# Minibinder variants against a DUF2513 domain-containing protein

The target is a DUF2513 domain-containing protein from Parasutterella.

Target sequence: MRLDWNLIRTILAHVEAETIKEFLQDMDSLSIWGEGKSPWERLDEKQKTLKSVLGHFEILLDAGILKNGQVTRRSDGSFEFWDFQGVYISMSGHDLLDALRDKTIWEKIKRMSKRSGVSLSWEFIKAAIPIAIQQALKNVS

Starting binder sequence: NEVWTKEVEDEAVERALRRAERLLKENGLSFSTFFFQEQAPEVLRAILATIKEKGGTSEQLVDAFESVTKAHIAKQQQ

Predicted structure:
């Protein structure tokens, strides 16, 4: 699964605001039943969206960016259960969210990844954040 | 004996999904949570395949999926 950094920012923002329950409920909006699509097409799209959201929660928990949450899978790898009641952002998670929200910092990090040919991974971003901040401070003179 | 054209199938599936959504909303439950916890797309496909094989009706599909939805609701209220 490829990382969706816009989704990661959205998830982290909702955890910070303590609105993750509302975020999950908003995925049930009436517009999801969209006109002009077959019911099977809408089911497939909803399933892909939900799998992506839960997969990103799982990765953020595994990386220690989020804490006190649970995602479990069945033996066939499908998602079985999740519980995000009481989930919170770690210190490194706050650093990531701050970088994702700052357009100047985030664009510099993406540019650093592109120029170096290094994938935009959590380890790369963690190393790139202080460098991007330093570069931004030079430009504010 | 119902003839299962694409149009009949789509209408029956739409009706089954909308009834499930209504029941879940009436009980304050998320359709997305139901989707994952009950593997709703896979269950609906399996019910449809069985009903088609046995010559069943679209109303039987809707009723069967409603039963799955009601079982989910009952589990959440325990």

Every structure and outcome here comes from computational prediction, not from an assay.

## 1. E14→D and F36→P

We begin with two binder mutations, E14→D in helix 1 and F36→P in helix 2, which together are predicted to be damaging. The shorter D14 trades a salt bridge with target R42 for contact with P39. Binder F36 lies against target L50, K51, L54, F79 and W82, whereas proline makes only a backbone hydrogen bond to target R74. Uncovering that largely hydrophobic patch is probably costly, though either mutation could contribute. The starting design remains our parent sequence, the one we build on.

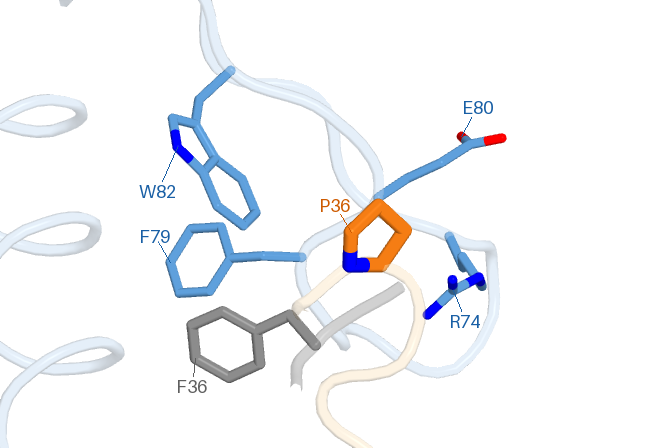
F36→P near target R74, F79 and W82, with the old binder laid onto the new pose, the old side chain gray, the new one orange and target residues blue. Each close-up shows one of several predicted models, with close polar atoms joined by dashes; a bond that most other predictions lack is treated as absent in the text.

## 2. S32→T and F36→L

S32→T and F36→L, both in helix 2, are expected to enhance affinity greatly. Threonine keeps the hydrogen bonds to target D28 and adds contact with L50. Leucine holds on to target L50, L54 and W82, giving up K51 and F79. A smaller hydrophobic side chain may fit this patch more comfortably, but we cannot divide the credit. Both mutations enter the parent sequence.

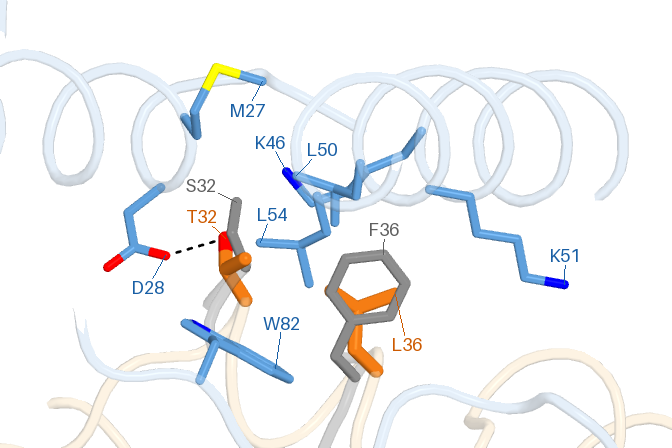
S32→T and F36→L beside target D28, L50, L54 and W82.

## 3. T32→S and F35→V

Now we reverse one mutation, T32→S, and add F35→V, a combination predicted to be advantageous. The restored serine hydrogen-bonds to target K46 as well as D28. Valine keeps target Q47 and L50 but releases L43 and K46, while binder P41 reaches target L43 and binder E42 forms a salt bridge with target K51. Perhaps less bulk on helix 2 lets its neighbors settle closer. We carry both forward.

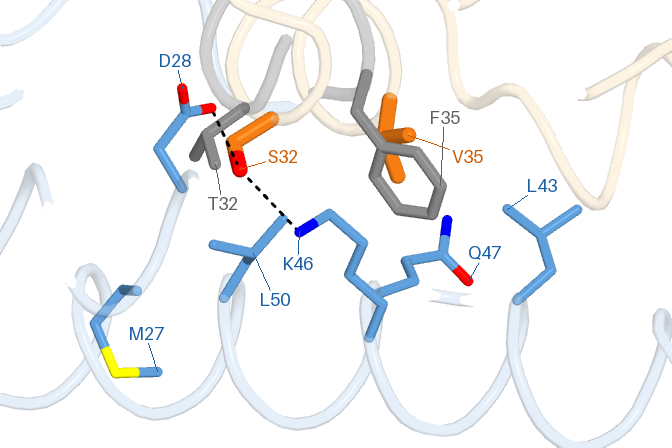
T32→S and F35→V with target D28, K46, Q47 and L50.

## 4. D10→E and A49→S

D10→E in helix 1 and A49→S in helix 3 are predicted to be tolerated. The longer glutamate touches target S38 in addition to P39, with no evident benefit, and binder position 49 has no lasting contact either way. The parent sequence stays.

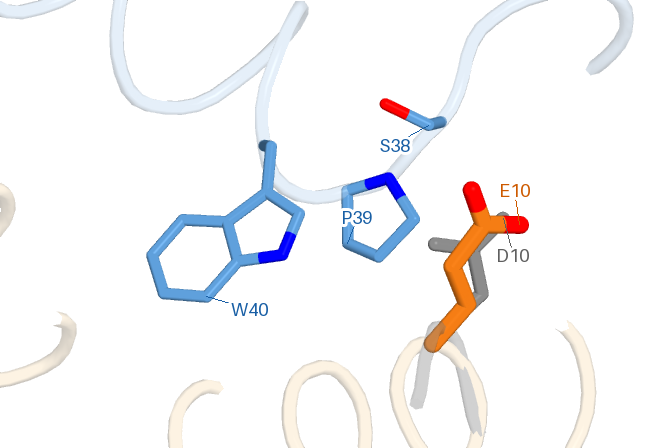
D10→E next to target S38, P39 and W40.

## 5. R18→A

On its own, R18→A in helix 1 leaves expected affinity about the same. Alanine loses arginine's contact with target W33, and binder E14 and L17 also let go of that ring. This suggests that the W33 loop contributes little. We keep R18.

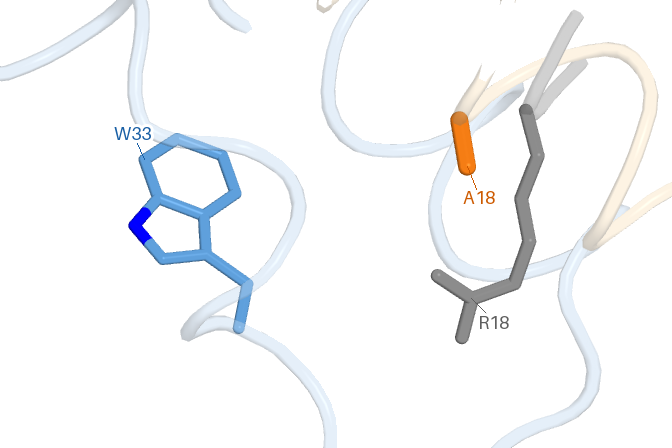
R18→A beside target W33.

## 6. D10→S and L17→F

Staying in helix 1, the prediction for D10→S with L17→F is neutral. Serine still rests on target P39. Phenylalanine keeps target L43 but loses I32 and W33, again hinting that those loop contacts are dispensable. Neither mutation is retained.

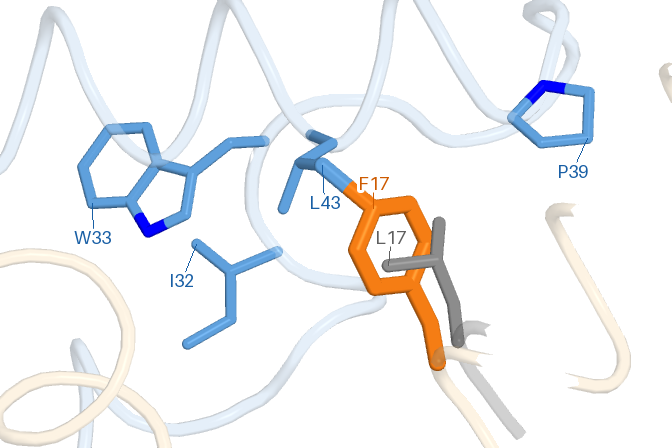
L17→F among target I32, W33, P39 and L43.

## 7. Q39→R

Q39→R, in the loop after helix 2, is predicted to be tolerated. Arginine preserves the contact with target S78 and adds a salt bridge to D76. Why no gain? Possibly water competes well for charges on these loops. The parent sequence is unchanged.

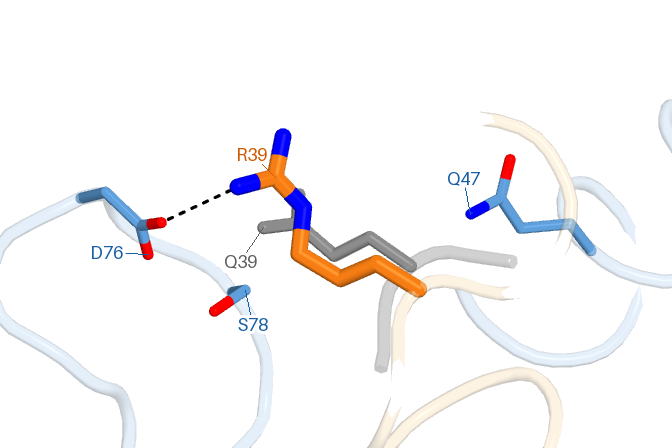
Q39→R with target D76 and S78.

## 8. R18→A and S67→A

R18→A returns alongside S67→A in helix 4, and expected affinity hardly moves. Contact with target W33 is lost as in round 5, while neither residue at binder position 67 steadily engages the target. We set the pair aside.

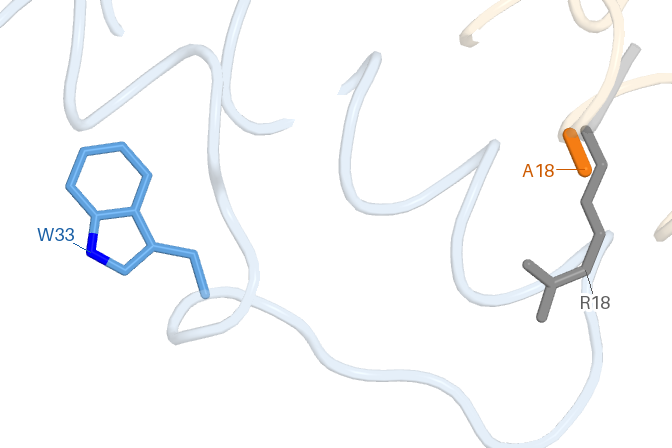
R18→A and the neighboring target W33.

## 9. L36→V

L36→V, alone in helix 2, is expected to enhance affinity. Valine gives up target L54, keeps L50, K51 and W82, and gains Q47 and F79. Next door, binder V35 shifts from target L50 to L43. Here we can credit a single mutation, and a plausible reading is that a compact, branched side chain seats the helix better. Smallness alone seems insufficient, since proline lost this patch in round 1. V36 joins the parent sequence.

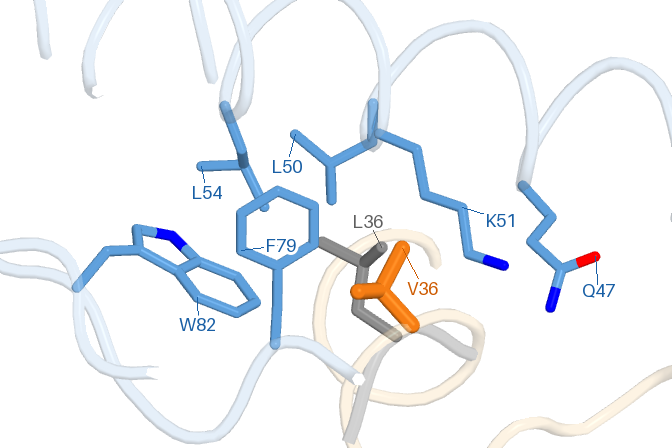
L36→V amid target Q47, L50, K51, L54, F79 and W82.

## 10. D10→M and E21→M

Two methionines in helix 1, D10→M and E21→M, are predicted to make little difference. M10 spreads from target P39 onto S38 and W40, and M21 settles against target I32 and W33, which glutamate only grazes. Extra hydrophobic contact here apparently earns nothing, so we keep neither.

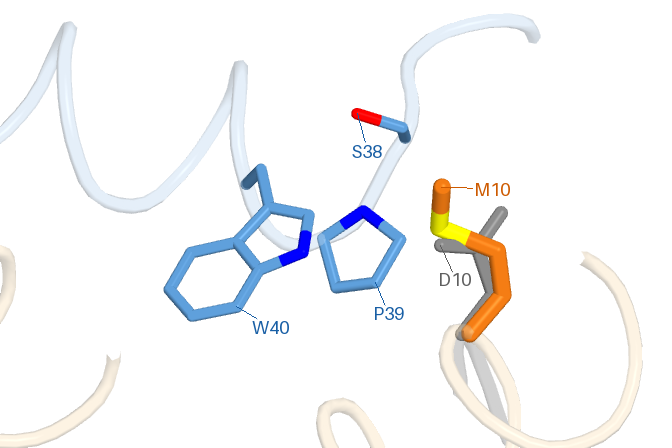
D10→M alongside target S38, P39 and W40.

## 11. E9→N and P41→K

E9→N in helix 1 with P41→K in helix 3 is predicted to be severely damaging. In the parent sequence, E9 hydrogen-bonds to target W40, and P41 sits against target L43 and Q47. The variant cannot be placed reliably on the target, so we have no new contacts to read. A long, charged lysine may not fit where proline does, but that is conjecture. We discard both.

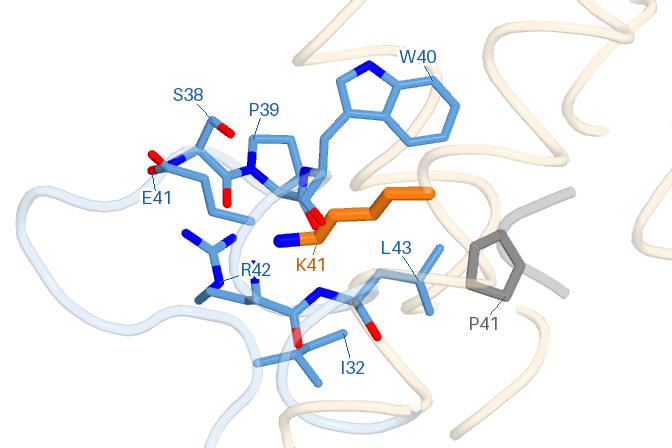
P41→K, with the variant laid onto the earlier design's pose and target P39, W40, R42 and L43 drawn.

## 12. S30→N and R45→L

With S30→N in the loop before helix 2 and R45→L in helix 3, expected affinity holds steady. Asparagine touches target D28 without serine's hydrogen bond, and leucine stays on target W40 without arginine's salt bridge to D44. New contacts may compensate: the backbone of binder F31 bonds to target D28, and binder L48 meets target W40. The parent sequence stands.

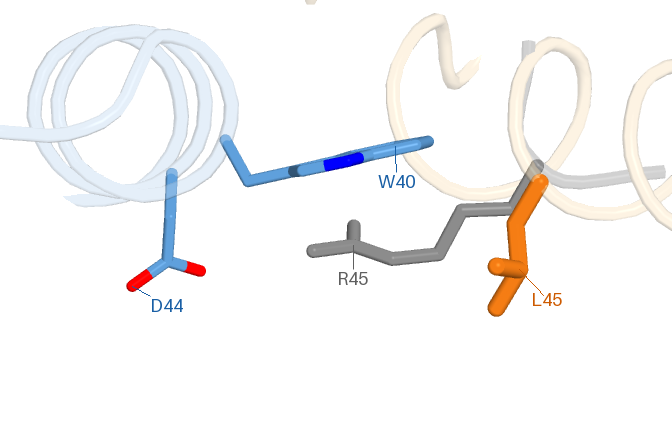
R45→L near target W40 and D44.

## 13. E9→D and E21→R

E9→D and E21→R, both in helix 1, are predicted to be tolerated. The shorter aspartate loses the hydrogen bond to target W40, and arginine merely brushes target L30 instead of I32 and W33. That hydrogen bond therefore looks optional, which turns our suspicion in round 11 toward P41→K without proving it. Neither mutation goes forward.

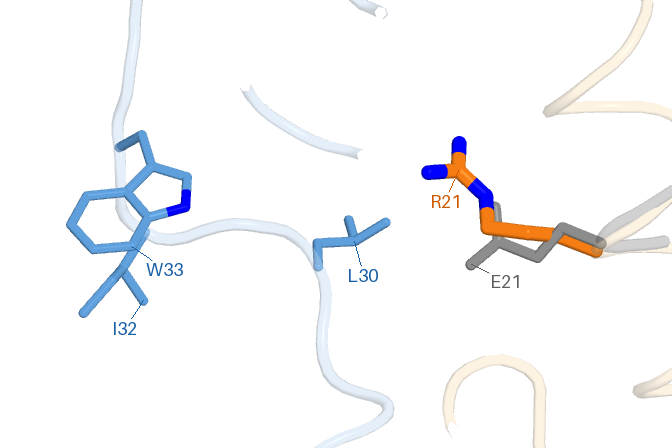
E21→R with target L30, I32 and W33.

## 14. F31→V

At the start of helix 2, F31→V is expected to be neutral. Valine keeps target K46, exchanges I32 for L30, and makes a backbone hydrogen bond to D28. An aromatic ring seems unnecessary here, but with nothing gained we retain F31.

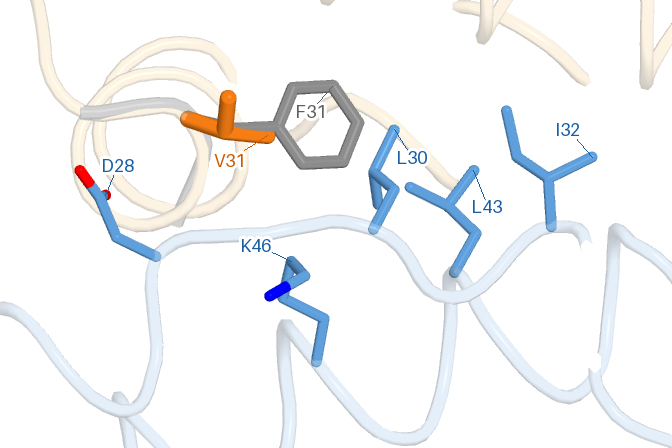
F31→V among target D28, L30, I32 and K46.

## 15. A40→F and E42→A

In helix 3, A40→F with E42→A is expected to reduce affinity sharply. Binder position 40 only skims target L43, whether alanine or phenylalanine, while A42 loses glutamate's hydrogen bond to target Q47. That bond may matter, or the bulky ring may disturb the binder's own packing. The contacts alone do not explain so large a drop. We reject the pair.

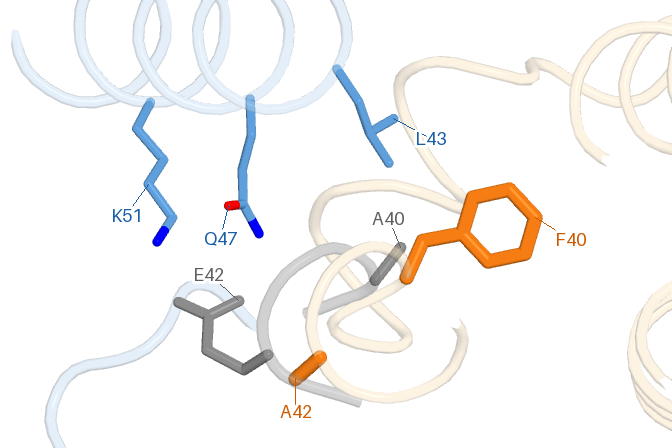
A40→F and E42→A near target L43, Q47 and K51.

## 16. R18→V

Back in helix 1, R18→V is predicted to be tolerated. Valine touches target W33 just as arginine does. Since alanine fares similarly without that contact, the position appears permissive. We stay with the parent sequence.

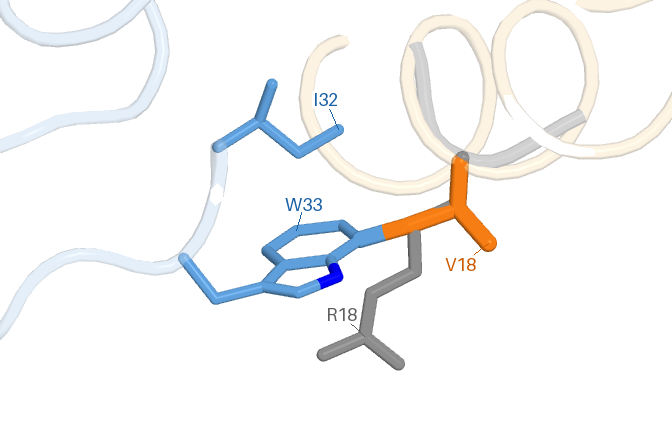
R18→V beside target I32 and W33.

## 17. R18→E and T33→S

Pairing R18→E with T33→S in helix 2 brings no clear change in predicted affinity. Glutamate reverses the charge and loses target W33, while serine maintains threonine's contact with target W82, so the methyl group seems expendable. Neither is adopted.

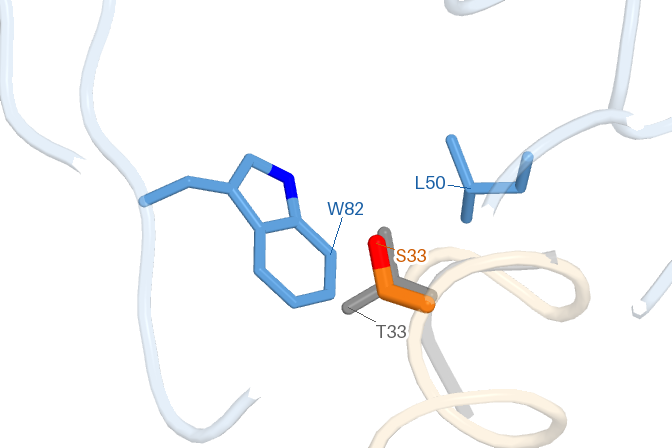
T33→S next to target L50 and W82.

## 18. L44→F and R45→S

L44→F and R45→S, neighbors in helix 3, are predicted to be tolerated. Phenylalanine takes over leucine's contact with target W40. Serine scarcely reaches that ring and loses the salt bridge to target D44, but binder L48 now meets W40, perhaps making up the difference. The parent sequence is kept.

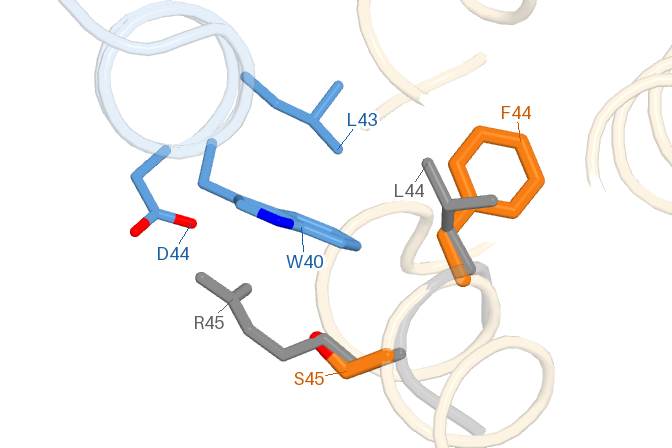
L44→F and R45→S with target W40, L43 and D44.

## What the predictions favor

The best design in this series is that of round 9, which differs from the start by F35→V and F36→V. Its modelled interface is confident, and its expected affinity is far above that of the starting binder.

Final binder sequence: NEVWTKEVEDEAVERALRRAERLLKENGLSFSTFVVQEQAPEVLRAILATIKEKGGTSEQLVDAFESVTKAHIAKQQQ

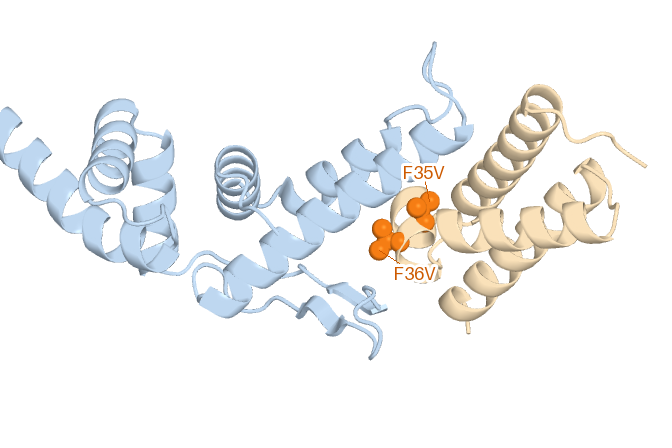
The whole final complex, with the target pale blue, the binder pale orange and the side chains that differ from the start as orange spheres.

So what does this target want? Above all, the predictions favor compact hydrophobic side chains at binder positions 35 and 36, facing target L43, Q47, L50, K51, F79 and W82. The evidence is cleanest for valine at 36. Beside them, the favored designs keep a small hydroxyl side chain at binder position 32, hydrogen-bonded to target D28. Binder V13 and L44 cover target W40, and binder Q37 bonds to target R74 and E80, although no round tests removing those contacts.

Binder positions 10, 18, 21, 39 and 45 accept quite different side chains, and adding contacts there brings no predicted gain. Helix 3 calls for more care where it begins: the predictions favor keeping a small A40, a compact P41 and an E42 that can hydrogen-bond to target Q47. The changes to avoid are A40→F with E42→A, E9→N with P41→K, and E14→D with F36→P, remembering that each is predicted to be damaging as a pair, with neither member tested alone.